# Substitutions in an antibody Fv against a Gilvibacter HMA domain protein

The target was an HMA domain-containing protein from Gilvibacter sp. SZ-19, possibly represented by just one domain.

Target sequence: MASSTAVNAQTSEQELTYVKVEVKGLACPFCAYGLEKKLKETDGVKNIKINVEEGIAYLTVLKSKKPAKKMLEKIVTDAGFTPSSIVFSENPFEMKDEN

Starting Fv: VH: EVQLVESGGGLIQPGGSLRLSCVVSGFTLRFDRVSWIRQAPGKGLEWVSVILQLDATLYADSVKGRFTISRDSSQNTLYLQMNSLRAEDTAVYYCARDNGYFDAWGQGTLVTVSS VL: DIQMTQSPSPLSASVGDRVTITCQASQDIRNYLNWYQQKPGKAPKLLIHDAKTLAAGVPSRFSGSGSGTDFTFTISSLQPEDIATYYCQQDYGIITTFGGGTKVEIK

Predicted structure:
Amino acid sequence: MASSTAVNAQTSEQELTYVKVEVKGLACPFCAYGLEKKLKETDGVKNIKINVEEGIAYLTVLKSKKPAKKMLEKIVTDAGFTPSSIVFSENPFEMKDEN
Amino acid sequence: EVQLVESGGGLIQPGGSLRLSCVVSGFTLRFDRVSWIRQAPGKGLEWVSVILQLDATLYADSVKGRFTISRDSSQNTLYLQMNSLRAEDTAVYYCARDNGYFDAWGQGTLVTVSS
Amino acid sequence: DIQMTQSPSPLSASVGDRVTITCQASQDIRNYLNWYQQKPGKAPKLLIHDAKTLAAGVPSRFSGSGSGTDFTFTISSLQPEDIATYYCQQDYGIITTFGGGTKVEIK
Repeated sequence: MASSTAVNAQTSEQELTYVKVEVKGLACPFCAYGLEKKLKETDGVKNIKINVEEGIAYLTVLKSKKPAKKMLEKIVTDAGFTPSSIVFSENPFEMKDEN
Repeated sequence: EVQLVESGGGLIQPGGSLRLSCVVSGFTLRFDRVSWIRQAPGKGLEWVSVILQLDATLYADSVKGRFTISRDSSQNTLYLQMNSLRAEDTAVYYCARDNGYFDAWGQGTLVTVSS
Repeated sequence: DIQMTQSPSPLSASVGDRVTITCQASQDIRNYLNWYQQKPGKAPKLLIHDAKTLAAGVPSRFSGSGSGTDFTFTISSLQPEDIATYYCQQDYGIITTFGGGTKVEIK
């Protein structure tokens, strides 16, 4: 299919991976805003969405700058929370709506 | 494609009330934030209000106690109830998607508060 | 509240000129500084976020730099379509604030 030159280079630079970070102690929207800012300081993070009710942060990151699991755990801990689970995926996670 | 559309602006007397609406598409008000930002004629931009998850709200000091932000997530609509309007509330009101920075804006709706 | 002071305002320049706008924060805001362009009759448009990151689709003649309290926005070669008012905005604090704006005019 497509050429392996400019298209591949551009696609590679914009290639994304997705992270689901489960967080214990995430109880209020202002706390979630603070966590968002600390995660945003991580190089390569393009987007963050936090579901406060689930206690889950959903990150979109550049694949070329994918943060290490333990780096994310430290960021969550330094923000005053307890990391529970961190999962990486090549596809976006489905955020669960309130029933 | 992300869109925000404001409506409900108009001419109102001082002391009056008006409700603005912002209908969003291409994203949801459940987990994404949208702020109200206003611009008085010939003046700069002023952030007005945002609603967070679990209905937590923030307001600029200039509007606290007079404006109420709310949302209907099932209709992807954000509201700004403006009470006790004053001449200094005259502005174009924008809604904008809020990531700390504002990466998508509506075209604005004009509110004029005049005798 | 965190005060944002822009200069110059206004600014006149010729097509092709290098244009520099500064924004100064009343306290350290790290890199939480964003730049917007607003053309007459239009909504603002995000150009740069986090001090130096170009937003998608923004021409490379636009750039940002700085950290802490002093920030600079540069148009490397002014084009006629760049006539607009430019705003800085800090999102370090929970209450976000904008600079007063810099109107760029062609002389």

The site combined a hydrophobic patch (Pro29, Phe30, Tyr33), a charged helical face (Glu36, Lys37, Lys40, Glu41), a mostly strand segment (Lys46 to Glu53) and the C-terminal tail. Binder residues are marked VH or VL, and all others belong to the target. Numbering is sequential along each chain. All structures and changes in binding were computed, and none was measured.

## Round 1: VH R30K and VH D32S

In CDR-H1, VH Arg30 formed a salt bridge with Glu53 and touched Glu98, while VH Asp32 paired with Lys49. Predicted binding was greatly reduced from the start. The variant could not be placed reliably. Losing the charge opposite Lys49 may have mattered, but the substitutions were not separated.

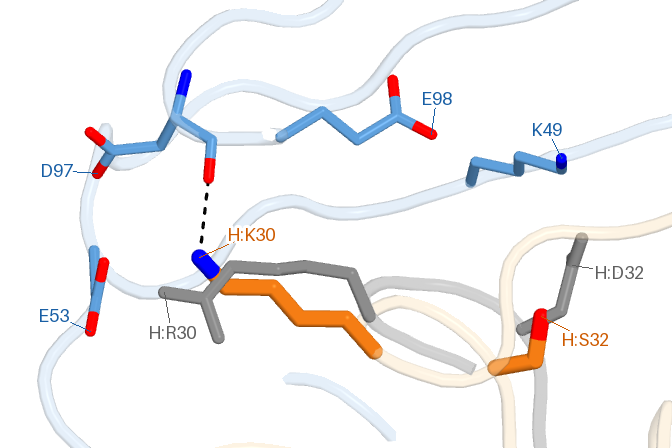
VH R30K and VH D32S near Lys49, Glu53 and Glu98, with old side chains gray, new ones orange and target residues blue. In every panel, a dashed line is a polar contact in that particular model; the text goes by what most predictions agree on, which may be fewer bonds.

## Round 2: VH G100N and VL I94L

VH Gly100 in CDR-H3 had no steady contact, and VL Ile94 in CDR-L3 only grazed Phe30 and Tyr33. The pair ranked higher and was carried forward.

VH Asn100 reached Glu36 and Lys40, and VL Leu94 settled against both aromatic rings. Either gain could have outweighed a lost hydrogen bond from the VH Asn99 backbone to Lys40.

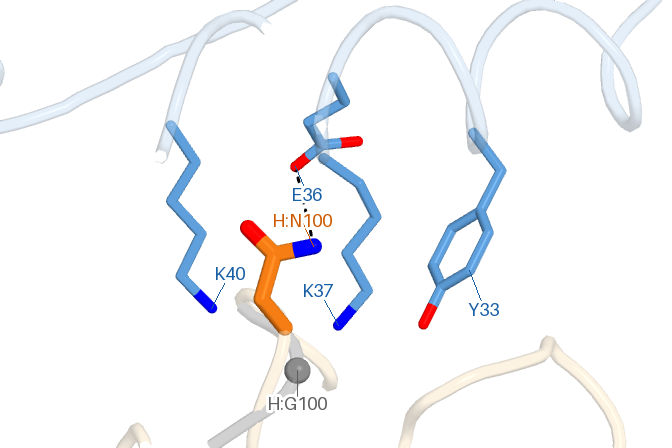
VH G100N with Tyr33, Glu36, Lys37 and Lys40.

## Round 3: VH Q53S and VL G93R

VH Gln53 in CDR-H2 hydrogen-bonded to the backbone of Ile50 and Val52, and VL Gly93 brushed Tyr33. The variant ranked far lower than the best design so far. No dependable complex emerged. Serine was probably too short to reach that backbone, although the bulky arginine may also have interfered.

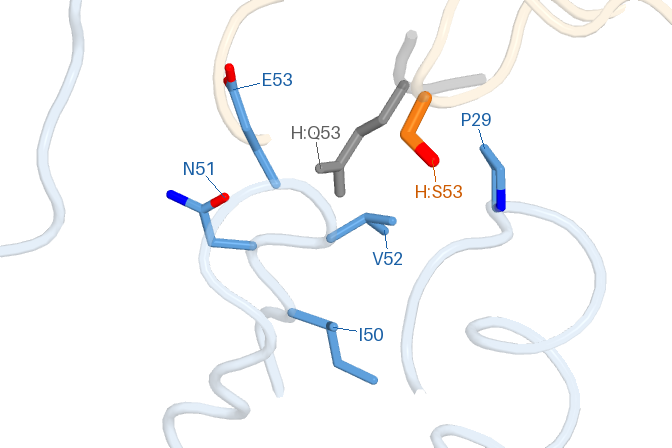
VH Q53S, overlaid on the earlier design's pose, with Ile50, Asn51 and Val52.

## Round 4: VH L54I

VH Leu54 rested against Pro29. The predicted effect of isoleucine was negative. It contacted Val52 and Glu53 instead, suggesting that branching nearer the backbone drew the side chain away from the proline ring.

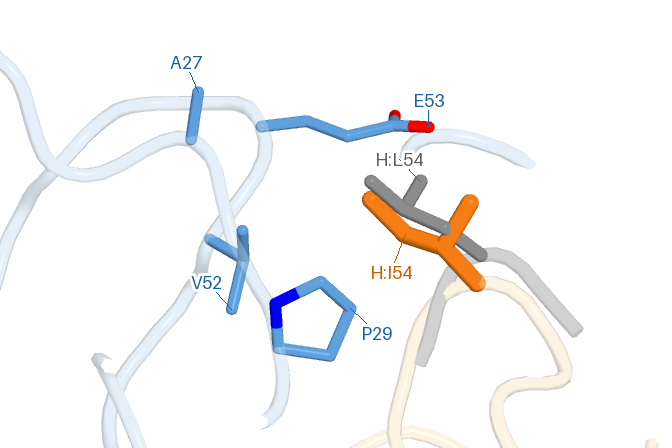
VH L54I with Pro29, Val52 and Glu53.

## Round 5: VH R33N and VH L52G

VH Arg33 lay against Tyr33 and formed a salt bridge with Glu36, while VH Leu52 covered Pro29 and Phe30. Replacing both was computed to be highly unfavorable. The binding arrangement became uncertain, plausibly because a charge pair and hydrophobic cover disappeared together.

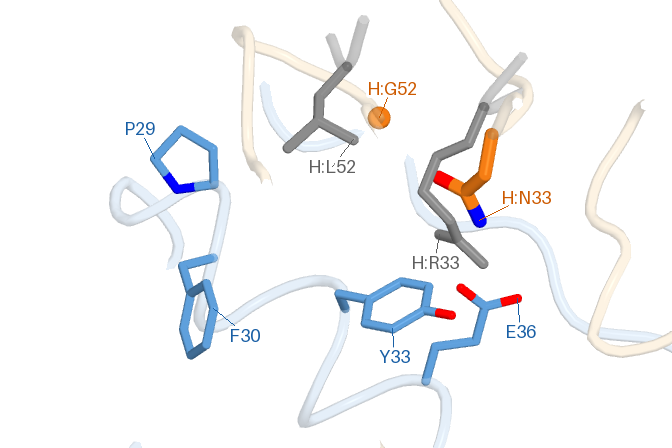
VH R33N and VH L52G with Pro29, Phe30, Tyr33 and Glu36.

## Round 6: VH Q53L

This round changed only VH Gln53, which touched Val52 and bonded to the backbone there and at Ile50. Predicted binding was sharply reduced, and the Fv had no reliable placement. Leucine's side chain cannot form hydrogen bonds, so the glutamine amide was likely an anchor.

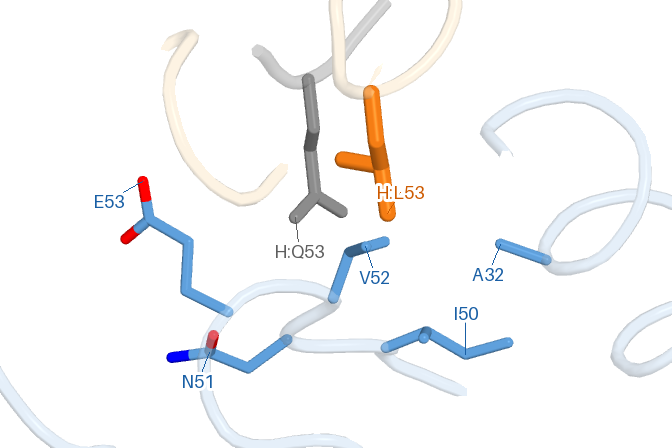
VH Q53L with Ile50, Asn51 and Val52.

## Round 7: VL R30P

VL Arg30 in CDR-L1 paired with Glu41 but also sat near the like-charged Lys38. Proline ranked lower. It made no steady contact, and although VL Asp91 gained a salt bridge to Lys40, this apparently did not offset losing the bridge to Glu41. Proline may also have constrained the loop.

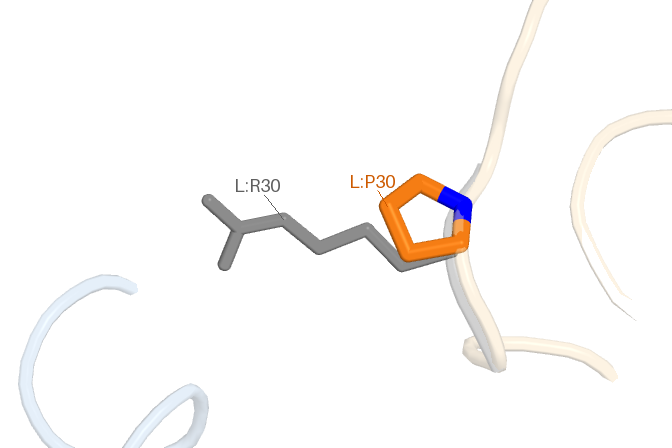
VL R30P, with the old binder overlaid on the new pose and no target residue near enough to draw.

## Round 8: VL G93T

VL Gly93 made only glancing contact with Tyr33. Threonine was computed to be highly favorable and joined the best design so far.

VL Thr93 still just skimmed Tyr33, so local contacts did not explain the gain. Elsewhere, VH Arg30 gained a salt bridge to Asp97 and VH Asn99 a hydrogen bond to Asn47. VL Arg30 was no longer near Lys38, though VH Arg97 approached the like-charged Lys49. Replacing a flexible glycine may have steadied CDR-L3 and adjusted how the Fv sat.

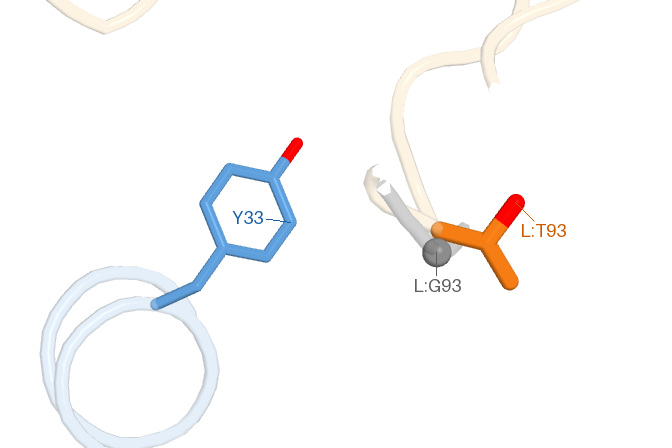
VL G93T with Tyr33.

## Round 9: VH L52V and VH D98S

VH Leu52 lay over Pro29 and Phe30, and VH Asp98 lightly touched Tyr33. Together the substitutions had a negative predicted effect.

Valine kept both hydrophobic partners, serine had no steady contact, and VH Asn99 lost its bond to Asn47. Either looser packing by the smaller valine or a shift in CDR-H3 could have been responsible.

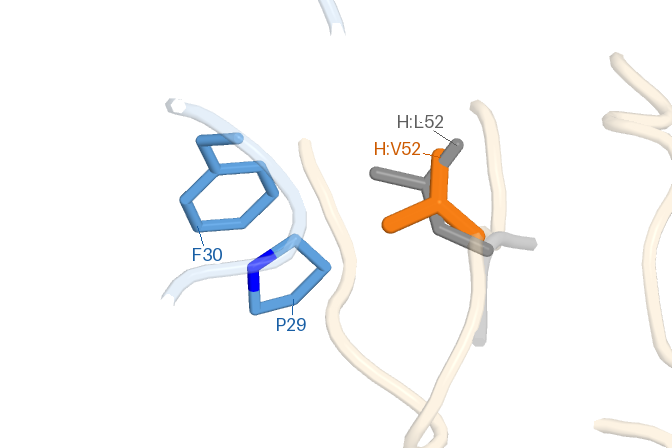
VH L52V with Pro29 and Phe30.

## Round 10: VH L58W

VH Leu58 sat against Phe30. With tryptophan, the design ranked far lower. The new ring found no lasting contact, and VH Asn99 lost a hydrogen bond to Lys49. Tryptophan was probably too large for the space beside Phe30.

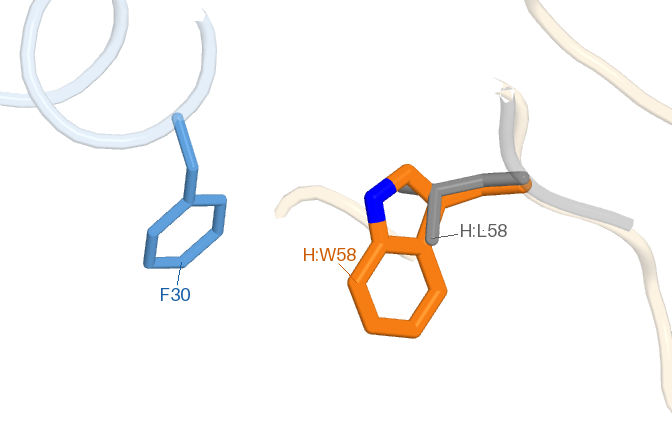
VH L58W with Phe30.

## Round 11: VH L54G and VH N99D

In the best design so far, VH Leu54 touched Pro29 and Glu53, and VH Asn99 hydrogen-bonded to Asn47 and Lys49. Predicted binding was reduced.

VH Asp99 kept the Asn47 bond and formed a salt bridge with Lys49, whereas VH Gly54 had no steady partner. The lost packing may have cost more than the charge pair offered, but the aspartate was never tested alone.

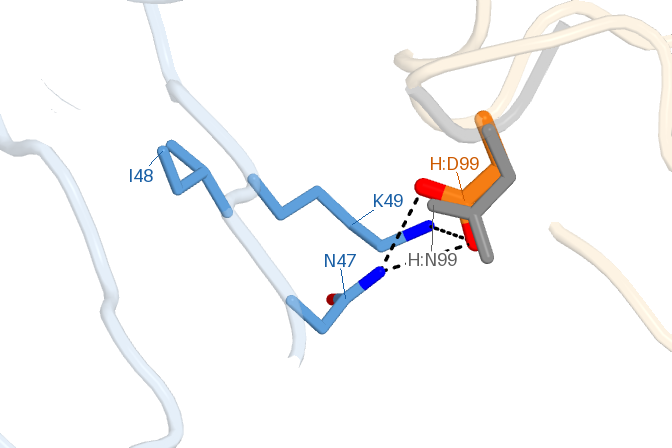
VH N99D with Asn47, Ile48 and Lys49.

## Round 12: VH F31T

VH Phe31 leaned on Asn51, Met95 and Asp97. The substitution was computed to be unfavorable. Threonine only grazed Lys49 and the tail. Neighboring residues gained backbone bonds to the tail, but VH Arg30 lost its links to Glu53 and Lys96. A small polar side chain apparently could not replace the ring's broad surface.

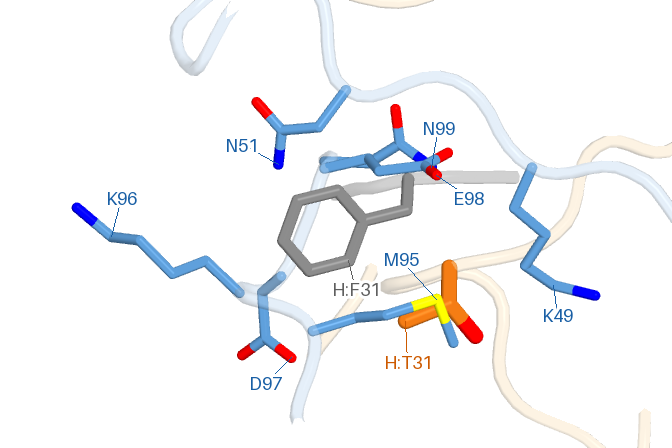
VH F31T with Lys49, Asn51 and Met95 to Asn99.

## Round 13: VH R30Q and VL Y32F

VH Arg30 formed salt bridges with Glu53 and Asp97, bonded to the Lys96 backbone and touched Glu98. VL Tyr32 lay along the helix, hydrogen-bonding to Glu41 and the Lys37 backbone. Predicted binding was improved, and both substitutions were kept.

VH Gln30 lay against Asp97 and Glu98 and bonded to the Glu98 backbone. VL Phe32 contacted Lys37, Lys40 and Glu41, whose side chains offer nonpolar stems. Better packing, or VH Arg97 no longer lying near Lys49, may have compensated for the lost polar bonds. Neither substitution could be credited alone.

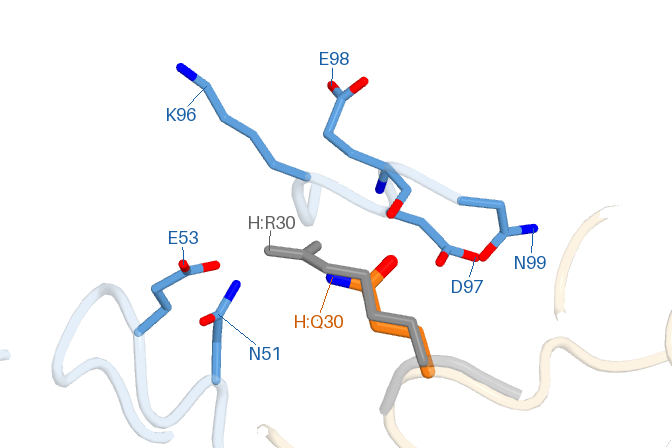
VH R30Q with Glu53, Lys96, Asp97 and Glu98.

## Round 14: VH T28D and VH F31I

VH Thr28 had no regular partner, and VH Phe31 touched Asn51. The predicted effect was strongly negative.

VH Asp28 stayed unengaged, VH Ile31 met Lys49 instead of Asn51, VH Gln30 left Glu98 for target Asn99, and the VH Asn99 bond to Asn47 was lost. As in round 12, removing the ring may have rearranged CDR-H1, though an added negative charge in a loop facing the acidic tail could also have hurt.

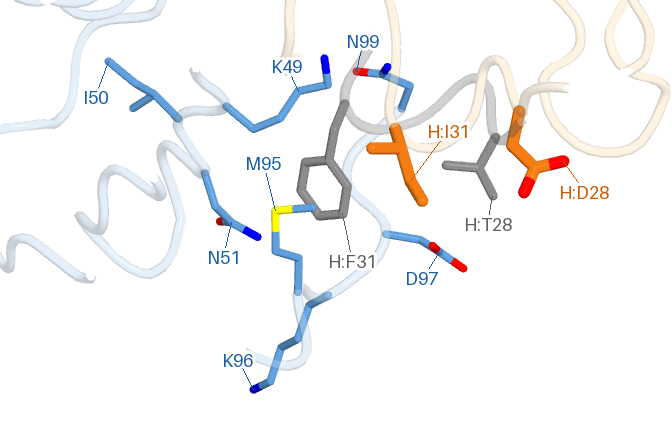
VH F31I and VH T28D with Lys49, Asn51, Asp97 and target Asn99.

## Round 15: VH L54I and VL D91Y

VH Leu54 contacted Pro29. VL Asp91 formed a salt bridge with Lys37 and hydrogen-bonded through its backbone to Tyr33 and Lys37. The variant ranked far lower, with no trustworthy model of the complex. Isoleucine alone had been less damaging in an earlier design, suggesting that tyrosine added a penalty through bulk or lost charge.

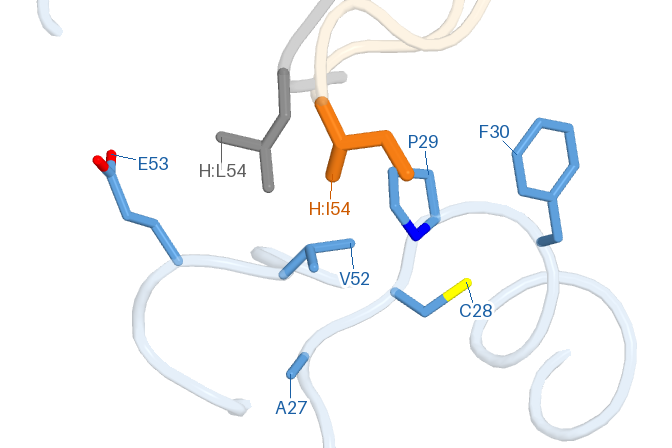
VH L54I, overlaid on the earlier design's pose, with Pro29, Phe30, Val52 and Glu53.

## Round 16: VH L54F and VL D91Y

Phenylalanine replaced VH Leu54 beside Pro29, and tyrosine again replaced VL Asp91 opposite Lys37. The combination was computed to be very unfavorable. Its contacts could not be assigned reliably. The shared VL D91Y was a likely cause, leaving the effect of phenylalanine unresolved.

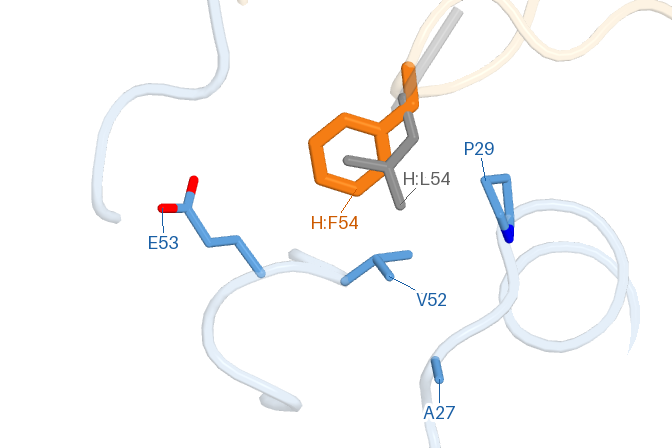
VH L54F with Ala27, Pro29, Val52 and Glu53.

## Final design: VH R30Q and G100N with VL Y32F, G93T and I94L

The round 13 design was the best overall. It ranked far higher than the start, and its interface was predicted with confidence.

Final Fv: VH: EVQLVESGGGLIQPGGSLRLSCVVSGFTLQFDRVSWIRQAPGKGLEWVSVILQLDATLYADSVKGRFTISRDSSQNTLYLQMNSLRAEDTAVYYCARDNNYFDAWGQGTLVTVSS VL: DIQMTQSPSPLSASVGDRVTITCQASQDIRNFLNWYQQKPGKAPKLLIHDAKTLAAGVPSRFSGSGSGTDFTFTISSLQPEDIATYYCQQDYTLITTFGGGTKVEIK

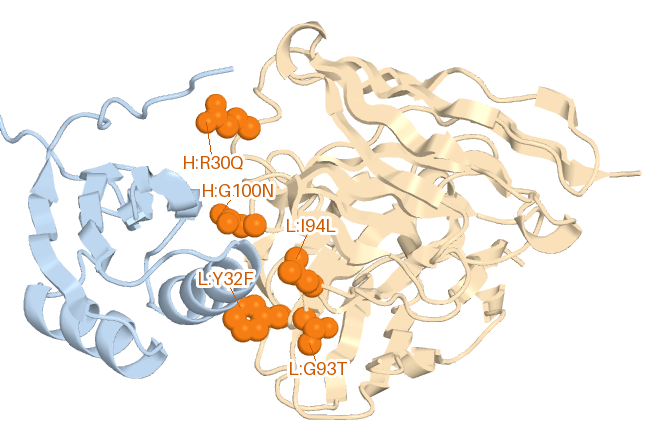
The final complex, with the target pale blue, the binder pale orange and side chains that differ from the start as orange spheres.

## What the predictions favored

Around Pro29, Phe30 and Tyr33, the predictions favored medium-sized aliphatic side chains: leucines at VH 52, 54 and 58 and VL 94. Charged target residues were best met by opposite charges, with VH Arg33 at Glu36, VH Asp32 at Lys49, VL Arg30 at Glu41, VL Asp91 at Lys37 and the unvaried VL Asp50 at Lys40. Of these charges, only VL Arg30 was tested alone.

The strand segment suited hydrogen-bonding amides, above all VH Gln53, alongside VH Asn99 and VH Asn100, with the aromatic VH Phe31 against Asn51. Threonine at VL 93 gave the clearest predicted gain despite little direct contact, and VH Gln30 and VL Phe32 were favored as a pair.

The predictions argued against removing the VH 53 amide or the VH 31 ring, reshaping VH Leu54, placing tryptophan at VH 58, or giving up the salt bridges to the helical face.